Mutating a minibinder against a Prevotellaceae DUF4252 protein

The target was a DUF4252 domain-containing protein from unclassified Prevotellaceae, possibly one domain of it.

Target sequence: MKRLVILLAFTACQLFAMAQKELHIGPLFEGKIVPHDQMVETRVRGRSLSKYGLTYFHSLRFEPSGKEEKTLKKLLKEDMAERASQEYKCYIDDEKDLYQVFMQLPAVNGKNRMLCYKQHYDRVLVIYMEGPGASFNTLEKMSNK

Starting binder: EESEEEKEEKKEFKELIKKLKEFAKKGKKSPDAALLLILVIMYFMRSSEFDEDPELRKEFDEVLKEFQIE

This is the structural model for those sequences.
């Protein structure tokens, strides 16, 4: 009776929470903020990615409208506000109209996750990565040094 | 104002783009092409300067469109 109702409600809340992206900006990858046909999308998975320590790579390149940009920045800031300061790096250069964010997301089953966002003028690049090497160290290894 | 490090990074990026275009001629589904594409995308993400360079921006965007996956 009350126990069954509470268990069903709790189970439904758990399923709903598990279906929610941990990222407020997550709907972008579903085409719910910027339509898919306005983005150049790269999505790669498979064993070859292990060379970089990754299991999944998903990038989006697009030019948002002013309204879309405001929505994206709001959601990205909400995502950053939910994280400790050491879990993200934010670079702003107003003279170059450059805004960069790199976020380390909580690991799931030992699988690191990372979100990267760069906007320069009206051009945005977003990357989501999963894998043991989805970390700030991976970005450093891209350097010649 | 461009440092030697920036010059070297731009040179590497151009070489990666060139290699990636060569793989595109052979077939876009190659695992090696996918890895190069990811590397190119990550270089562009990390750079504060590449999107300011019209030639590099054009090369990057052209490659992305060529390898686009629905």
């Amino acid at each position: 009776m009350k126990r069954l109702v509470i268990l069903l409600a709790f189970t439904a809340c758990q399923l709903f929470a598990m279906a929610q992206k941990e990222l407020h900006i997550g709907p972008l990858f579903e085409g719910k903020i910027v339509p898919h046909d306005q983005m150049v999308e790269t999505r790669v998975r498979g064993r070859s990615l292990s060379k970089y320590g990754l299991t999944y790579f998903h990038s989006l390149r697009f030019e948002p409208s002013g309204k879309e940009e405001k929505t994206l920045k709001k959601l990205l800031k909400e995502d950053m506000a939910e994280r400790a300061s050491q879990e993200y790096k934010c670079y702003i250069d107003d003279e170059k109209d450059l805004y960069q964010v790199f976020m380390q997301l909580p690991a799931v089953n030992g699988k690191n996750r990372m979100l990267c966002y760069k906007q320069h003028y009206d051009r945005v690049l977003v990357i989501y990565m999963e894998g043991p090497g989805a970390s700030f160290n991976t970005l450093e290894k891209m350097s010649n040094k | 104002e461009e440092s030697e490090e920036e010059k070297e990074e731009k040179k590497e990026f151009k070489e990666l783009i060139k290699k990636l275009k060569e793989f595109a001629k052979k077939g876009k589904k190659s695992p090696d092409a996918a890895l190069l594409l990811i590397l190119v995308i990550m270089y562009f993400m990390r750079s504060s300067e590449f999107d300011e360079d019209p030639e590099l921006r054009k090369e990057f965007d052209e490659v992305l469109k060529e390898f686009q996956i629905e």

All structures and effects described here come from prediction and may not reflect real binding.

Step 1 made Y43→M, E49→W and Q68→L, and predicted binding was severely impaired. Binder E49 had formed a salt bridge with target K96, and Q68 a hydrogen bond to the backbone of target M39. Neither new side chain could do the same, but the variant had no reliable pose to inspect.

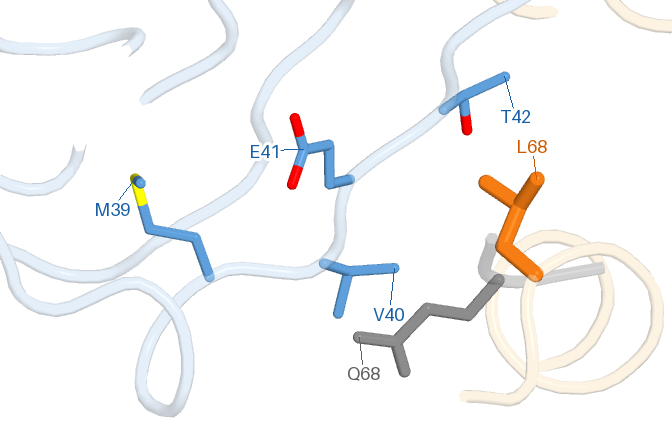
Q68→L laid onto the earlier pose near target M39, V40 and E41, with the old side chain gray, the new orange and target residues blue. Here and below, any dashes link polar atoms that lie close in one sampled model; a bond that most other predictions lack is treated as absent in the text.

With E52→S, K65→W and Q68→M in step 2, the modelled complex weakened greatly. Binder E52 had rested against target K96 and H120, and K65 and Q68 against target V40. The binder could no longer be placed with confidence, so the cause stayed open.

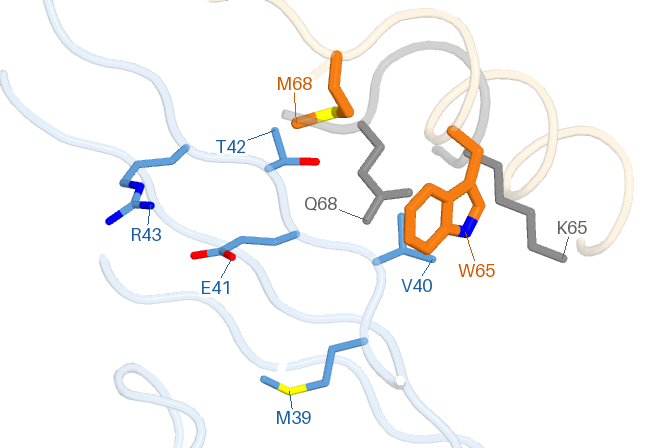
Q68→M and K65→W laid onto the earlier pose near target M39, V40 and E41.

Step 3, M42→L, D51→H and Q68→N, was predicted to be far worse than the running best. Leucine kept methionine's hydrophobic partners, target F57, M129 and M142. Histidine traded a salt bridge with target R61 for a hydrogen bond to K118, and the shorter asparagine lost target M39 and V40. Those losses at the edges may have mattered.

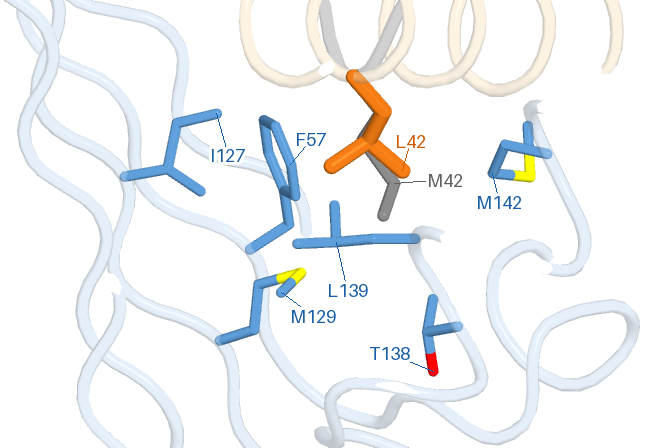
M42→L among target F57, M129 and M142.

In step 4, L35→F, L36→I and D51→N seemed unfavorable to predicted binding. Phenylalanine stayed against target K51 and Y52 but lost L49 and the backbone hydrogen bond to Y52, perhaps fitting less well than leucine. Binder I36 made no lasting contact, and neutral N51 exchanged the bridge to target R61 for a hydrogen bond to K118.

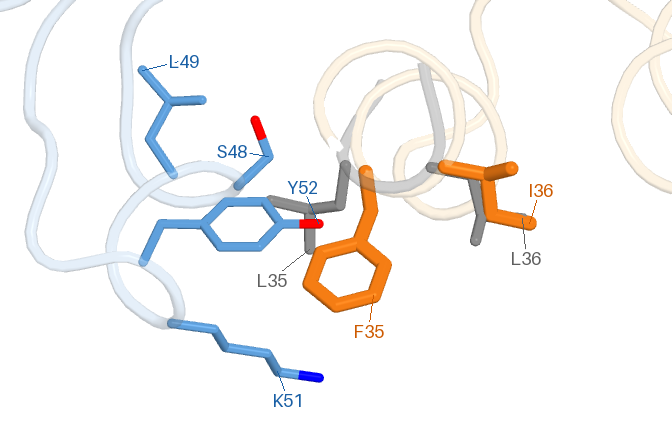
L35→F and L36→I beside target L49, K51 and Y52.

Checked in silico, step 5's M45→A, D51→N and Q68→R looked like a large downgrade. Binder M45, on the second helix, had reached into a pocket lined by target strand residues F102, C116 to K118 and L125 to I127. Alanine kept only the backbone hydrogen bond to target Q100. The emptied pocket was a likely cause, though the other mutations also cost contacts.

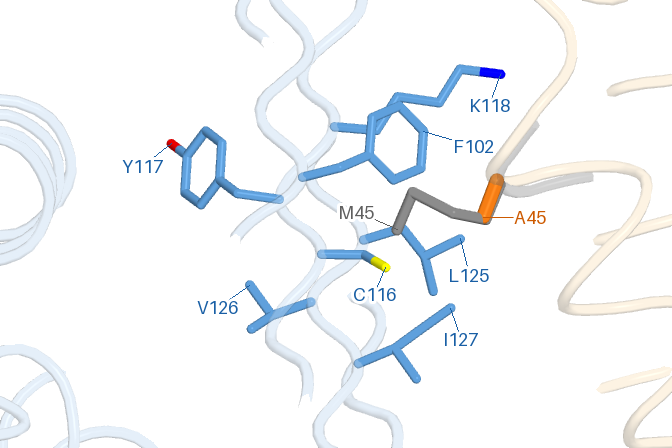
M45→A facing target F102, C116, L125 and I127.

Binding-wise, step 6's variant, I41→R, S48→D and L64→F, was predicted to be badly impaired. No dependable pose emerged. Binder I41 had lain on target T42, F57, L125 and I127, a largely nonpolar surface that would probably accommodate a long, charged arginine poorly.

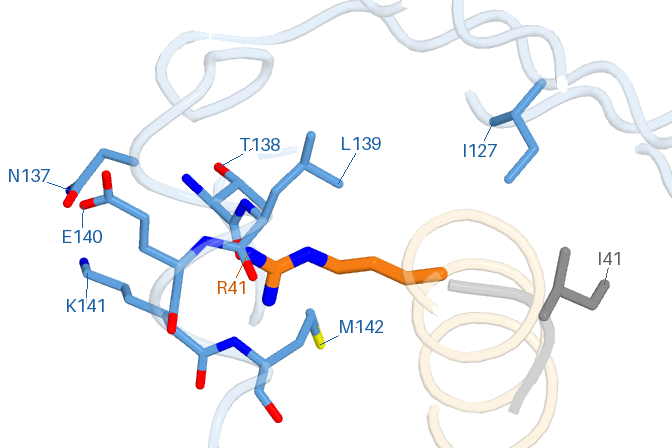
I41→R laid onto the earlier pose near target I127, L139 and M142.

After E12→S, M45→Q and E70→R in step 7, the computed complex weakened sharply, and its pose became uncertain. Binder E12 and E70 had had little to do with the target, so suspicion fell on glutamine, which roughly matches methionine's length but would bring a polar amide into the greasy pocket.

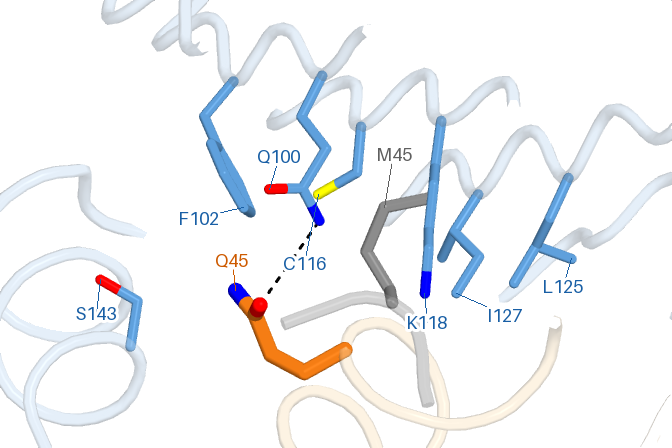
M45→Q near target Q100, F102, C116 and I127.

Step 8, Y43→L, E52→D and I69→V, came out better than the running best in the prediction. The shorter aspartate hydrogen-bonded to target H120, where glutamate had only leaned. Binder V69 settled against target T42 and R43 and formed a backbone-to-backbone hydrogen bond with strand residue E41, while binder L43 remained peripheral. Either new bond could have helped, and all three mutations were carried forward.

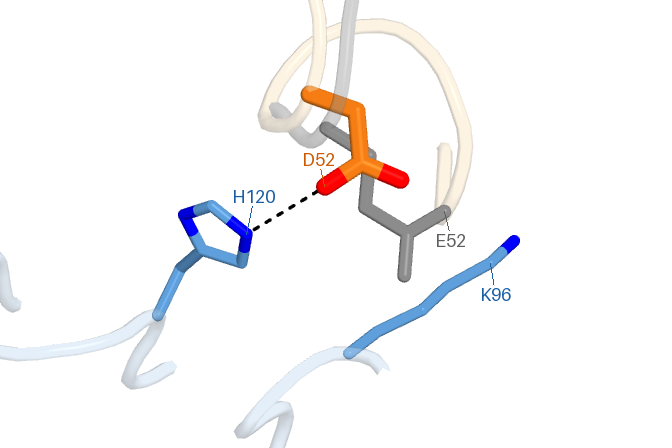
E52→D beside target K96 and H120.

In step 9, M42→Q, M45→K and S48→Y appeared highly unfavorable to modelled binding. No trustworthy pose remained. Both binder methionines had sat among hydrophobic target residues, where burying an amide and a charge would presumably be costly.

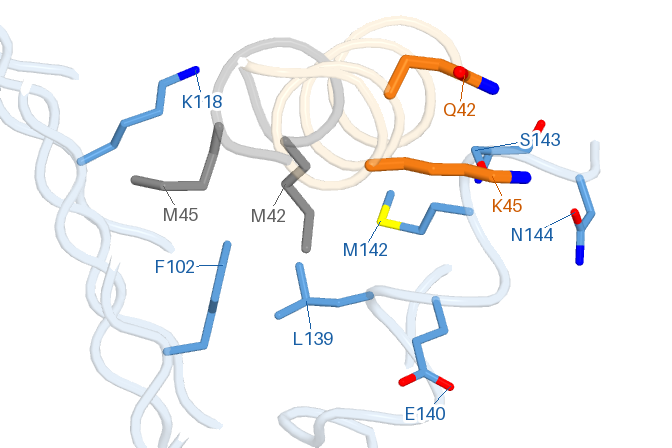
M45→K and M42→Q laid onto the earlier pose near target F102, K118 and M142.

Step 10 checked L35→E, M42→L and R46→K in silico, and they looked like a wash. Glutamate lost target L49 but kept the backbone bond to Y52 and gained a salt bridge with K51. Leucine again held target F57, M129 and M142, and lysine, like arginine, bonded to the target backbone at L139. Gains and losses may have cancelled, and the mutations were not kept.

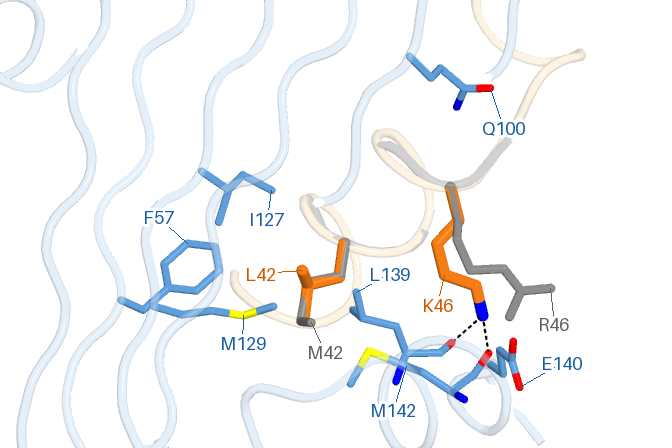
R46→K and M42→L near target F57, M129, L139 and M142.

For step 11's M42→L, R57→Q and F60→K, predicted binding was heavily impaired, with no convincing pose. Since M42→L had just been tolerated in other company, the third-helix mutations were likelier causes. Binder F60 had lain against target R61, which could repel a lysine. Binder R57 had touched target R123 despite their like charges.

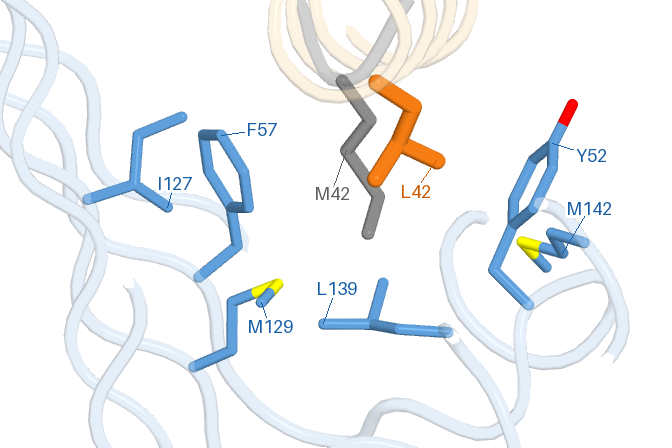
M42→L near target Y52, F57, M129 and M142.

With L35→Y, M42→K and F60→Y in step 12, the predicted complex weakened. The binder shifted, Y35 lost steady contact, and Y60 hydrogen-bonded to target R61. Lysine left the patch around target F57 and M129 for the backbone of S143 and K145, as one might expect of a charge avoiding burial.

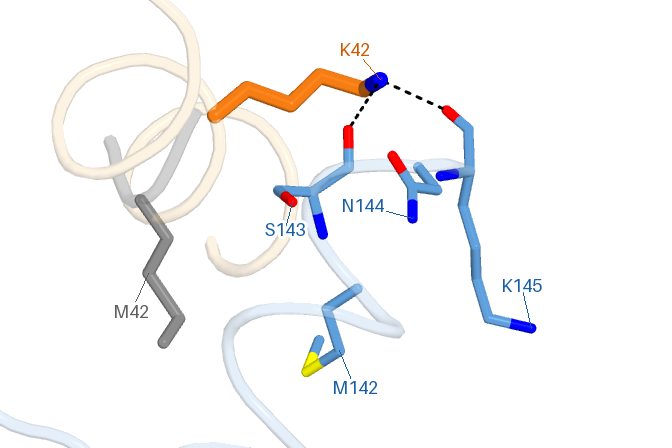
M42→K near target M142, S143 and K145, with the old binder laid onto the new pose.

Step 13, L37→Q, D52→S and D61→E, was computed to be much worse than the running best. Binder L37 had covered target T42, D52 had bonded to target H120, and D61 had paired with target R61. Without a credible pose, I could not tell which change mattered.

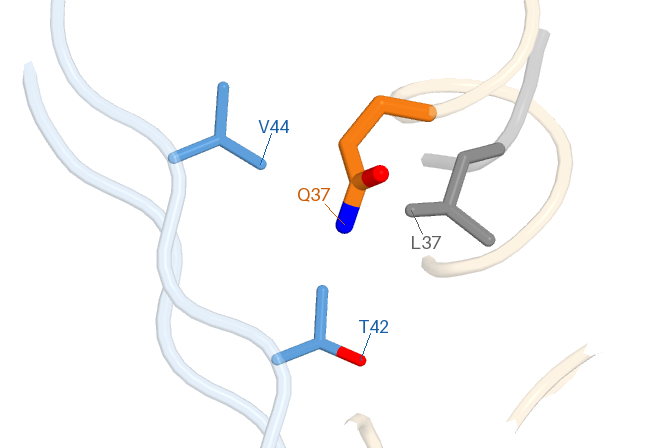
L37→Q laid onto the earlier pose beside target T42 and V44.

In step 14, I38→M, D51→Q and L64→D seemed very unfavorable to predicted binding, and the placement was again unreliable. Binder I38 had nestled among target V44, L49, Y52 and F57, and L64 against target R61. In the running best, D51 formed a salt bridge with target K118, which glutamine could not reproduce.

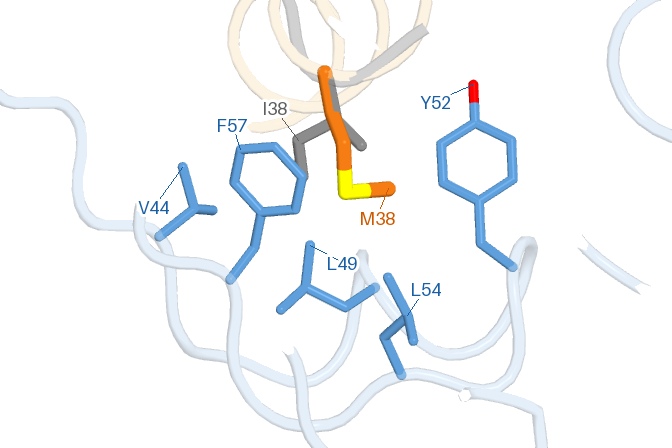
I38→M laid onto the earlier pose among target V44, L49, Y52 and F57.

Checked in silico, L35→Y, I38→Y and S48→N in step 15 looked like a major downgrade. Binder Y38 left isoleucine's site for target L54, M129, T138 and M142, and Y35 lost target L49 and K51. Although N48 reached target L98 and H120, the pose shifted and binder I41 lost target T42 and L125. The rings may have been too bulky for the original fit.

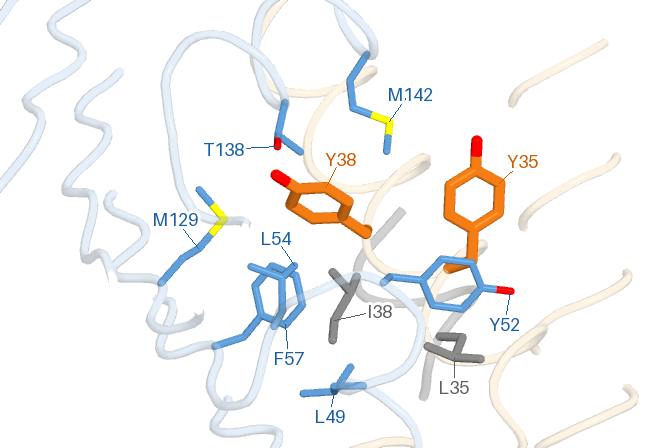
I38→Y and L35→Y near target Y52, L54, M129 and M142.

Binding-wise, step 16's F44→E, L64→I and V69→E left a variant predicted to be greatly impaired. Binder E44 gained a salt bridge with target R61, but binder D61 lost its own, so the acids may have competed. Binder I64 still touched that arginine, while E69 gave up valine's hold on the target E41 to R43 strand.

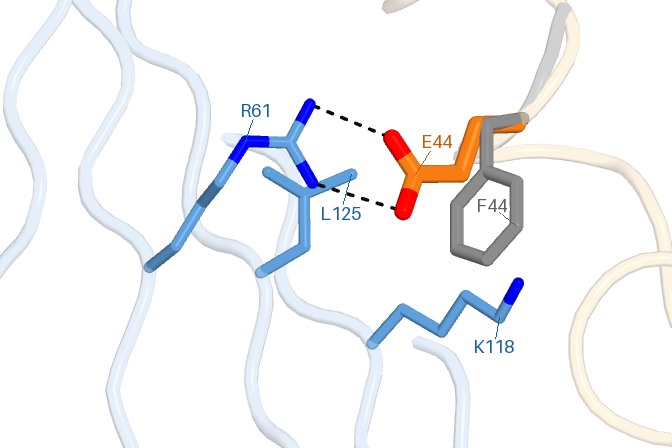
F44→E beside target R61, K118 and L125.

Owing to I38→V, I41→T and S48→T together, the modelled complex strengthened in step 17. Valine retained target L49, Y52 and F57, and T41 retained target F57, L125 and I127. Binder T48 now leaned on target L98 and made a backbone hydrogen bond to K96, and binder F60 reached target L125. Smaller, still β-branched side chains at 38 and 41 may have let the helix seat better. All three were carried forward.

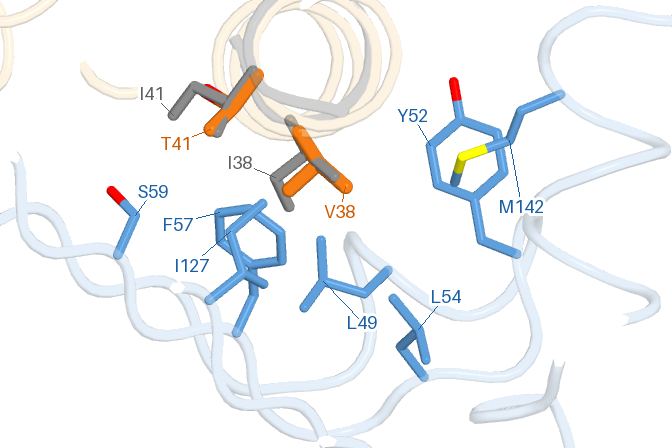
I38→V and I41→T against target L49, Y52, F57 and I127.

Step 18, S47→D, R57→D and L64→E, was predicted to be far worse than the running best. Binder D47 kept its backbone bond to target K118, D57 formed salt bridges with target R61 and R123, and E64 also paired with R61. These contacts did not explain the result, though binder M42 lost target I127 and binder R46 lost its backbone bond to target Q100.

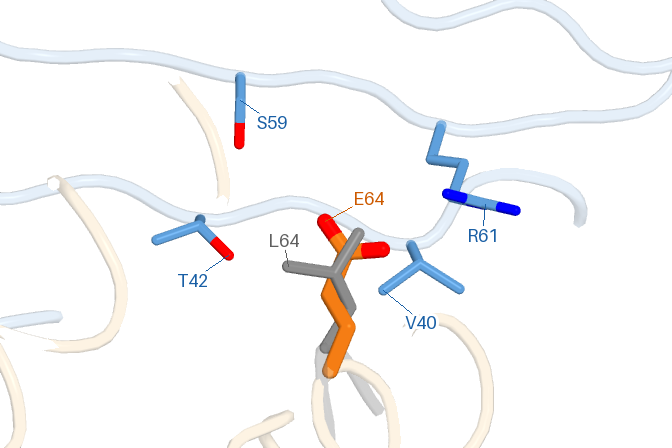
L64→E near target V40, T42 and R61.

The best design overall came from step 17 and carried I38→V, I41→T, Y43→L, S48→T, E52→D and I69→V. It was predicted to bind better than the start, with a confidently modelled interface.

Final binder: EESEEEKEEKKEFKELIKKLKEFAKKGKKSPDAALLLVLVTMLFMRSTEFDDDPELRKEFDEVLKEFQVE

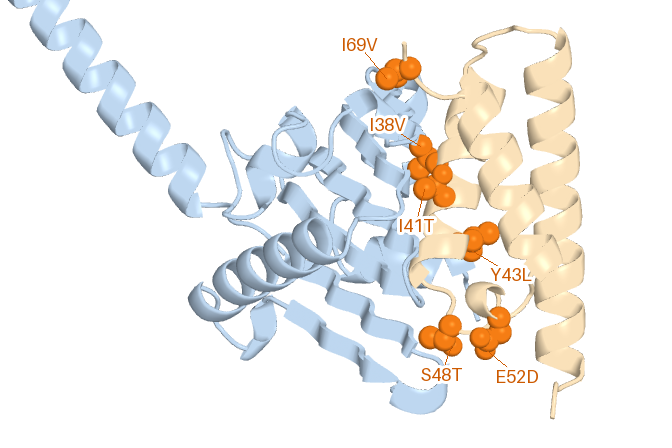
The whole final complex, target pale blue and binder pale orange, with side chains that differ from the start as orange spheres.

For this target, the predictions favored a largely hydrophobic face on the binder's second helix, although no mutation was tested alone. They favored methionine at binder 45 in the target F102, C116 and I127 pocket, methionine or possibly leucine at 42, and compact valine and threonine at 38 and 41 over target F57. Binder 35 suited leucine, or perhaps glutamate, and 46 a basic side chain reaching the target L139 backbone.

Around that core, they favored binder T48 against target L98, aspartates at 51, 52 and 61 for target K118, H120 and R61, and V69 along the target E41 strand. Binder F44, F60, L64 and Q68 were best left alone. The predictions argued against alanine at 45, polar or charged residues at 42 and 45, arginine at 41, aromatic rings at 35 and 38, and extra acids around target R61, even where these formed salt bridges.